Q: The target is a DUF2442 domain-containing protein from an unclassified Spirosoma.

Target sequence: MAALPTFKGVFFQADQVGFELSDGRTILIPLSWSKPLAAATPKQRTSFEITELNVFWDELDEIIGVENLLYGRHLFL

Starting nanobody, numbered sequentially along the chain: QVQLVESGGGLVQAGGSLRLSCAASGFTSSIRMTAWYRQAPGKEREWVAAIFSRKGTKKYADSVKGRFTISRDNAKNTVYLQMNSLKPEDTAVYYCYVLAGGSYWGQGTQVTVSA

The predicted pose of the binder on its target:
């Protein structure tokens, strides 16, 4: 079974959040898919911590996993 | 030294209840999030529930919503998973996961639900 890609970067543009992965993919999702991110200030959105398989927003109690992005598992709801 | 100690697993009949505990000690970084995962024989490990430290936000997998409750006792540095209305499909090894400056996993506790 192939290893999961890891997070390399996170960025925001317009009403989207983008995720750069170790396998070269960039995945964009609407901010509206995360109520905490959609309601956050720009400072709050950019205050994140990247682990290998997760991006964590401590102030927002939000976490997005690479499996959430690729397969819809561990959803935000 | 960092320790995660799970307890509360066991054998229970369908419809019964169990309460799992994950006691955390020795962490030098603040615990940011604690979660429960489970893995049944022949299946992939799956996320069950999570509790975040800052605001106390709780999240649940659809398969356990309404039956399981995650909670935290800050004085004891312990997170609980109250499992009610247990089904044979809930049979698995349950693992505690902690995010605190790094990722930490417990050793697992067996939950067996008999018909």
């Amino acid at each position: 079974m192939a290893a999961l890609p890891t997070f390399k970067g996170v960025f925001f543009q317009a009403d989207q959040v983008g995720f750069e992965l170790s396998d070269g993919r960039t995945i964009l999702i609407p901010l509206s898919w995360s109520k905490p991110l959609a309601a956050a200030t720009p400072k709050q959105r950019t205050s994140f911590e990247i682990t290998e398989l997760n991006v964590f927003w401590d102030e927002l109690d939000e976490i997005i996993g690479v499996e959430n992005l690729l397969y819809g598992r561990h959803l935000f709801l | 030294q960092v320790q995660l100690v799970e307890s509360g697993g066991g054998l229970v009949q369908a419809g019964g209840s169990l309460r799992l505990s994950c006691a955390a000690s020795g962490f030098t970084s603040s615990i940011r999030m604690t979660a429960w995962y489970r893995q049944a024989p022949g299946k992939e490990r799956e996320w069950v529930a999570a509790i975040f430290s800052r605001k106390g936000t709780k999240k649940y997998a659809d398969s356990v919503k309404g039956r399981f409750t995650i909670s935290r006792d800050n004085a004891k540095n312990t997170v609980y998973l109250q499992m009610n209305s247990l089904k044979p499909e809930d049979t698995a090894v349950y693992y505690c996961y902690v995010l605190a400056g790094g990722s930490y996993w417990g050793q697992g506790t067996q939950v067996t639900v008999s018909a």

A: Every structure and binding effect described here is a prediction, and none is a measurement.

Q: The first mutant is L99W, in CDR3, where the binder's Leu99 rests on target Phe56. What happens?

A: The edit is predicted to be neutral and is not kept. Tryptophan reaches target Glu49 and Thr51 as well as Phe56, but the pose shifts and binder Arg32 loses its salt bridge to Glu49. The gains and losses may cancel.

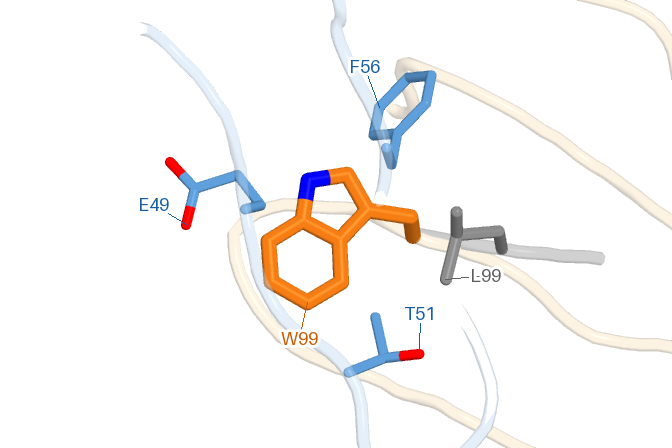
L99W beside target Glu49, Thr51 and Phe56, with the old side chain gray, the new one orange and target residues blue. Only one of the repeated predictions is pictured each time, with dashes for its possible hydrogen bonds; the text counts only contacts that most of the models share.

Q: In CDR2, binder Arg54 lies against target Asp58 and Glu59, forming a salt bridge with Asp58. What about R54L?

A: It ranks about level, so the starting design remains the running best. Leucine touches both acidic residues without the bridge, suggesting that this charge pair is dispensable.

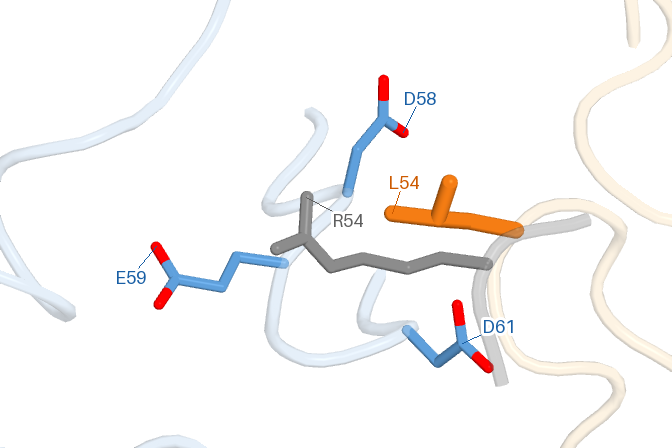
R54L with target Asp58, Glu59 and Asp61.

Q: Binder Gly56, also in CDR2, only grazes target Asp61. How does G56E fare?

A: No change in binding is predicted, and the edit is dropped. The mutant's pose is too uncertain to say what the glutamate does.

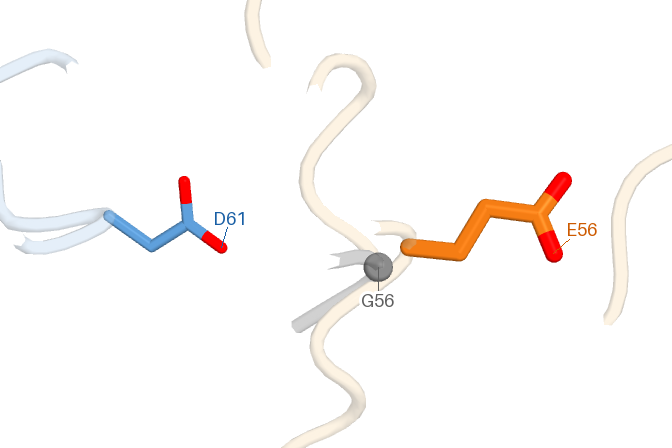
G56E near target Asp61.

Q: G101S changes a CDR3 glycine that has no consistent contact with the target. Does it matter?

A: It is predicted to boost binding and becomes the running best. Serine makes no consistent contact either. The pose shifts, costing binder Phe52 its contact with target Phe56 and binder Arg54 its bridge to target Asp58. The contacts do not explain the gain, though serine might restrain a flexible loop.

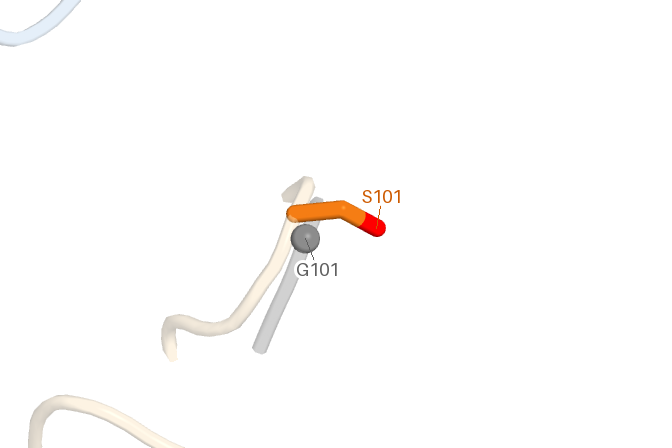
G101S, with the old binder laid onto the new pose and no target residue close enough to draw.

Q: In CDR1, binder Arg32 forms salt bridges with target Glu49 and Asp58 and leans on Phe56. What does R32H do?

A: The predicted effect is negative, so arginine stays. Histidine still touches Phe56 but makes neither bridge. Being shorter and mostly uncharged, it probably suits this acidic surface less well.

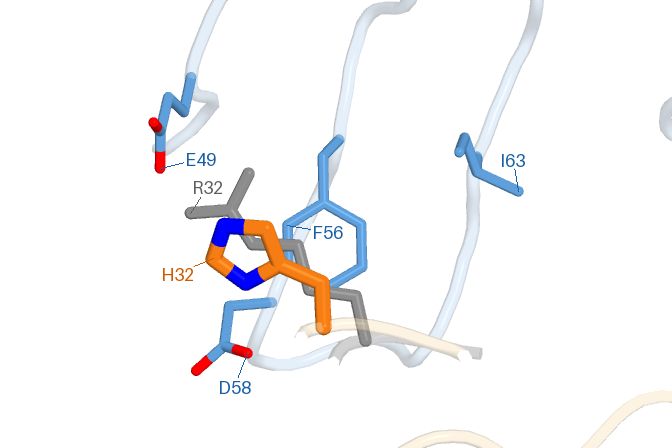
R32H among target Glu49, Phe56, Asp58 and Ile63.

Q: The next mutant combines R32K, R54K and K55R. Binder Arg32 has those same contacts, and Arg54 now touches target Asp58, bridges to Glu59 and bonds through its backbone to Asp61. Binder Lys55, in CDR2, hydrogen-bonds to the target's Glu59 backbone, rests on Asp61 and bonds to it through its own backbone. What is the result?

A: The trio ranks higher, and all three edits carry forward. In a shifted pose, binder Lys32 keeps target Glu49 and Phe56, while binder Lys54 pairs with target Asp58. Binder Arg55 bridges to target Asp61 and hydrogen-bonds to the backbones of Asp58 and Glu59. The charges may be better distributed over the acidic patch, but no single edit can be credited.

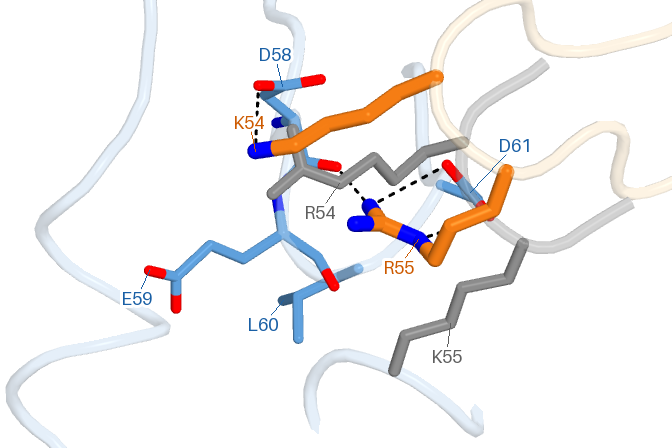
K55R and R54K with target Asp58, Glu59, Leu60 and Asp61.

Q: R55G removes that arginine, which also lies against target Glu59. How does it compare?

A: It ranks far lower and is discarded. Glycine offers only a backbone hydrogen bond to target Asp61. Losing the salt bridge, both bonds to the target backbone and the packing likely accounts for the drop.

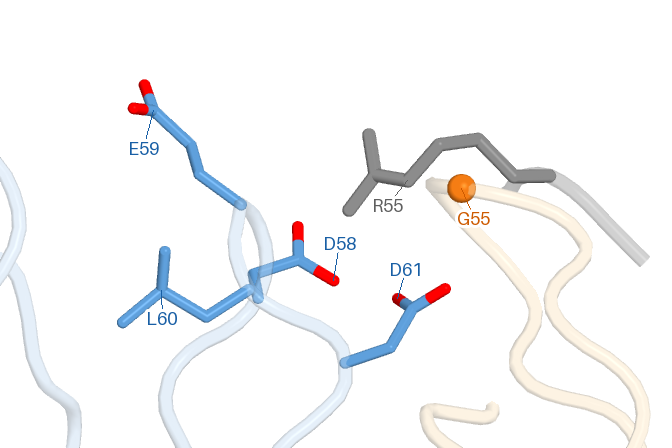
R55G with target Asp58, Glu59, Leu60 and Asp61.

Q: Binder Leu99 now touches target Phe56 and Ile63. What comes of L99F?

A: A large boost in binding is predicted, making this the running best. Phenylalanine keeps both contacts and adds target Thr51 and Asn54. Binder Tyr97 loses a hydrogen bond to Asn54, but it joins binder Met33 and Tyr37 in settling against target Leu77. A single ring seems to fill this space well, whereas the bulkier tryptophan shifted the pose of the starting design without a net gain.

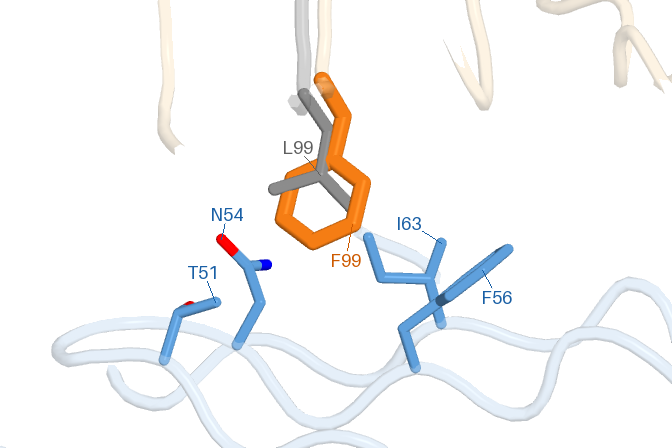
L99F with target Thr51, Asn54, Phe56 and Ile63.

Q: Binder Met33, in CDR1, contacts target Ile63 and Leu77. And M33L?

A: It is expected to help and joins the running best. Leucine retains only the Leu77 contact, so added contacts cannot explain the gain. A less flexible hydrophobic side chain may be easier to hold in place.

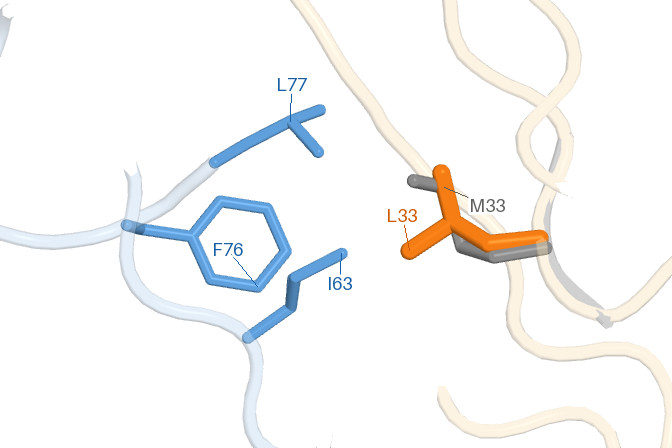
M33L near target Ile63, Phe76 and Leu77.

Q: In CDR2, binder Phe52 sits against target Phe56, Asp61, Glu62, Ile63 and Phe76. What follows from F52I?

A: The edit is predicted to be strongly deleterious and is rejected. Isoleucine touches only target Asp58 and Asp61, the pose moves, and binder Leu33 and Tyr37 leave target Leu77. A small, branched side chain apparently cannot replace the flat ring among these hydrophobic residues.

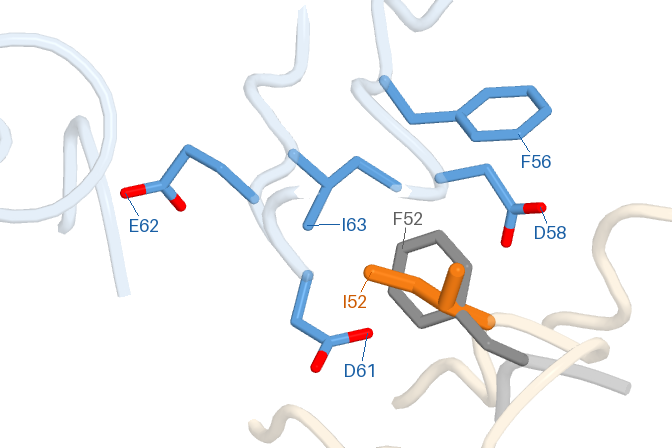
F52I with target Phe56, Asp58, Asp61, Glu62 and Ile63, the old binder laid onto the new pose.

Q: Binder Thr57, in CDR2, touches target Asp61 and hydrogen-bonds to it. How does T57Q rank?

A: Lower, so threonine remains. Glutamine makes the same kinds of contact, while binder Phe52 loses touch with target Ile63. The cause is unclear, though a longer side chain may fit less neatly.

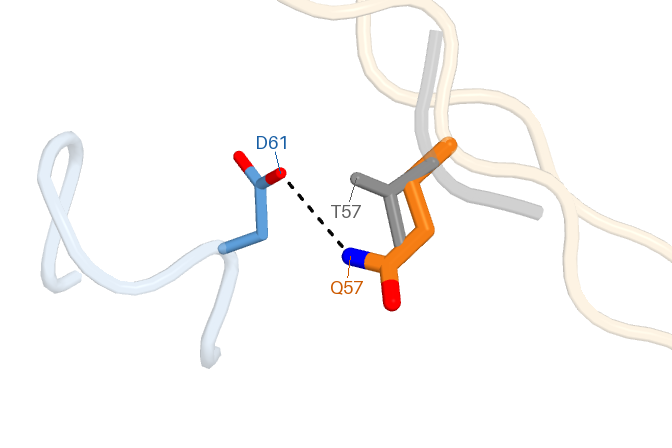
T57Q beside target Asp61.

Q: A50M alters a CDR2 alanine that lies against target Phe76. What is the effect?

A: It is predicted to diminish binding sharply and is not kept. Methionine still meets Phe76, but binder Phe52 no longer does, and binder Leu33 and Tyr37 lose target Leu77. Despite some new CDR2 contacts, the extra bulk probably crowds out the target's last two residues.

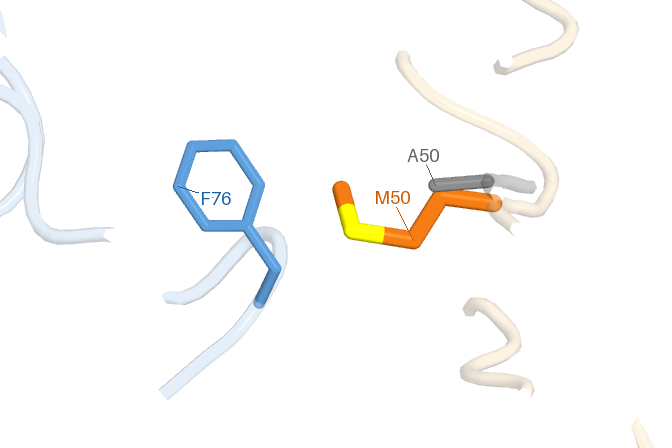
A50M beside target Phe76.

Q: Now F52Y, R55D and Y97G come together. Binder Phe52 has its five target neighbors, Arg55 holds target Asp58, Glu59 and Asp61, and Tyr97, in CDR3, touches target Leu77. How does this mutant do?

A: It ranks far below the running best, and none of the edits survives. No reliable pose emerges. Aspartate could repel the acidic patch, and glycine has no ring to offer Leu77, but this mutant cannot separate the three effects.

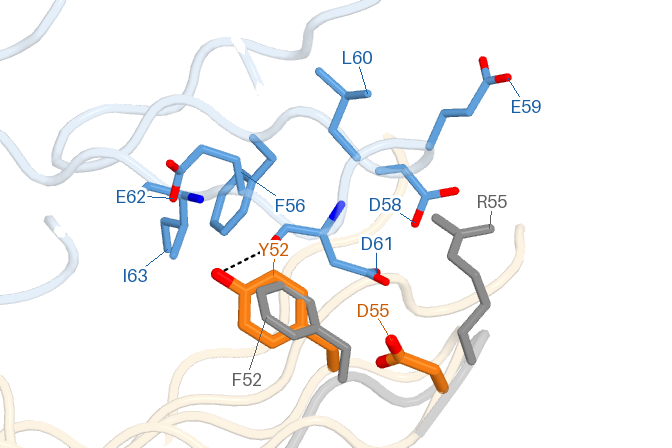
F52Y and R55D with target Phe56, Asp58, Glu59, Leu60, Asp61, Glu62 and Ile63.

Q: Binder Ala35, in CDR1, just brushes target Leu77. What about A35V?

A: It is expected to hurt badly, so alanine stays. The pose shifts, leaving valine grazing target Ile63. Binder Leu33 and Tyr37 lose target Leu77, and binder Trp47 loses target Phe76. The small alanine seems to leave room that the target's tail needs.

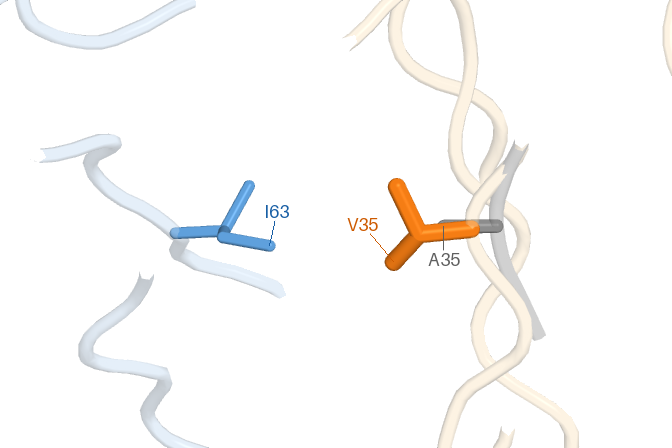
A35V near target Ile63, with the old binder laid onto the new pose.

Q: R55Q replaces the binder arginine that bridges to target Asp61 and bonds to the Asp58 and Glu59 backbones. Where does it land?

A: It ranks lower and is dropped, though it falls less than the glycine mutant. Glutamine keeps both backbone bonds and makes a hydrogen bond to Asp61 in place of the salt bridge. This suggests that both hydrogen bonding and positive charge contribute.

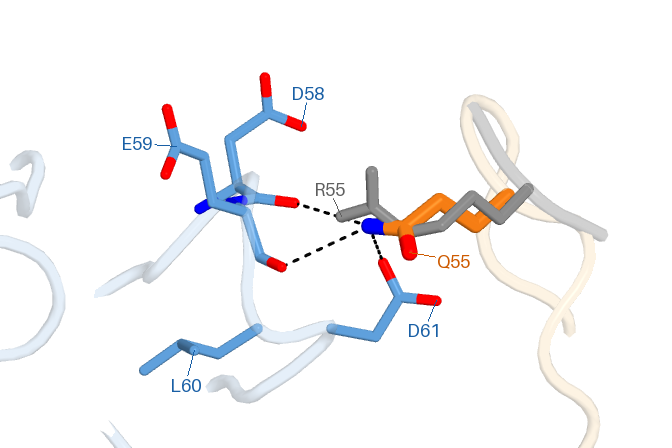
R55Q with target Asp58, Glu59, Leu60 and Asp61.

Q: Take R55K, T57Y and S103Y together. Binder Arg55 holds the same acidic patch, Thr57 bonds to target Asp61, and Ser103, in CDR3, skims target Asn54. What is predicted?

A: A strongly negative effect, leaving the running best unchanged. Lysine lacks the Asp61 bridge and the Asp58 backbone bond. Binder Tyr57 touches Asp61 without hydrogen bonding, and binder Tyr103 hardly reaches target Thr51. The pose also shifts, shedding contacts with target Phe76 and Leu77. These losses plausibly add up, but no one edit can be blamed.

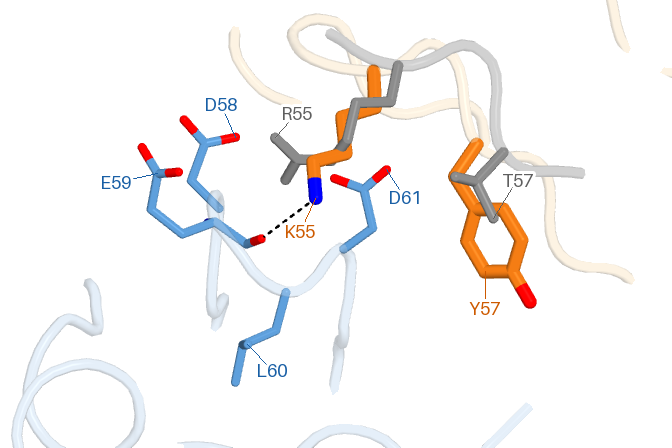
R55K and T57Y with target Asp58, Glu59, Leu60 and Asp61.

Q: Binder Phe99 contacts target Thr51, Asn54, Phe56 and Ile63. Does F99Y change anything?

A: It is predicted to be neutral, and phenylalanine is retained. Tyrosine gains a hydrogen bond to target Glu49 and loses the Asn54 contact, keeping the rest. The ring appears to matter more than the hydroxyl.

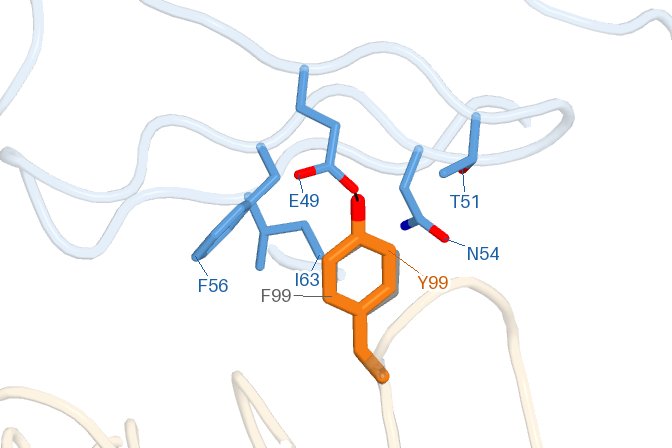
F99Y with target Glu49, Thr51, Asn54, Phe56 and Ile63.

Q: What about F52Y alone, where binder Phe52 meets target Phe56, Asp61, Glu62, Ile63 and Phe76?

A: This mutant ranks far lower and is rejected. Its pose is uncertain, so contacts offer no explanation, though the site may have no room for a hydroxyl. This edit alone could have accounted for the earlier drop with R55D and Y97G.

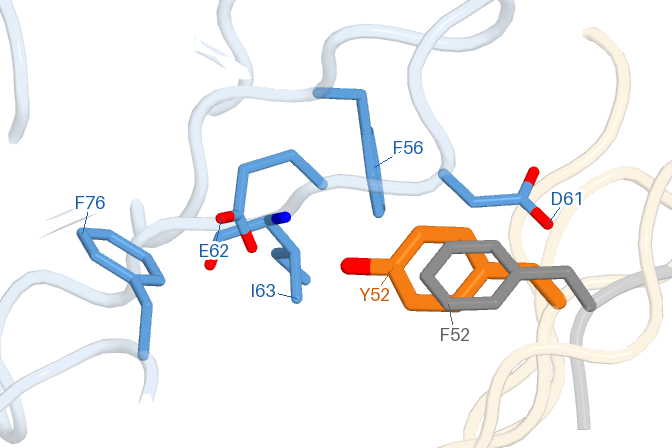
F52Y with target Phe56, Asp61, Glu62, Ile63 and Phe76.

Q: Which design is best overall?

A: The one carrying R32K, M33L, R54K, K55R, L99F and G101S. It ranks far higher than the start, and its interface is predicted with confidence.

Final sequence: QVQLVESGGGLVQAGGSLRLSCAASGFTSSIKLTAWYRQAPGKEREWVAAIFSKRGTKKYADSVKGRFTISRDNAKNTVYLQMNSLKPEDTAVYYCYVFASGSYWGQGTQVTVSA

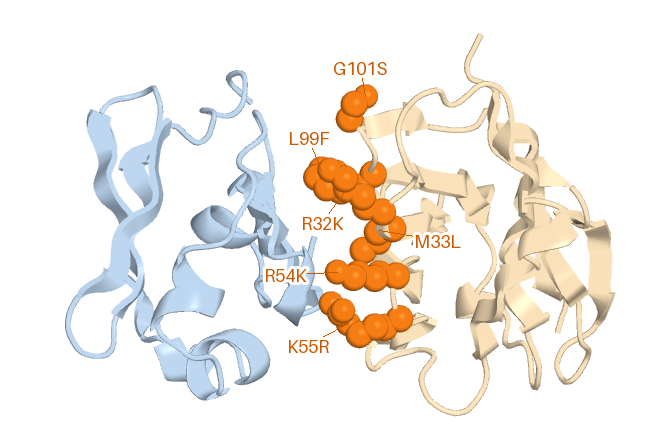
The final complex, with the target pale blue, the binder pale orange and side chains that differ from the start as orange spheres.

Q: What does this target want from a binder?

A: The predictions favor aromatic rings on the target's Phe56 and Ile63. Binder position 52 prefers phenylalanine to either isoleucine or tyrosine, while position 99 accepts phenylalanine or tyrosine. Binder Leu33, Tyr37 and Tyr97 meet target Leu77, and binder Trp47, Ala50, Phe52 and Lys59 meet target Phe76. Larger side chains at binder positions 35 and 50 are best avoided, as they seem to displace that tail.

For the target's acidic residues, the predictions favor arginine at binder position 55, bonding to Asp61 and the nearby backbone, and a long, positive side chain at position 32, facing Glu49. Uncharged replacements at either site rank lower, whereas the charge at binder position 54 looks less important. The binder's compact Thr57 is preferred to glutamine beside target Asp61, and its Ser101 is preferred to glycine, for reasons the contacts leave open.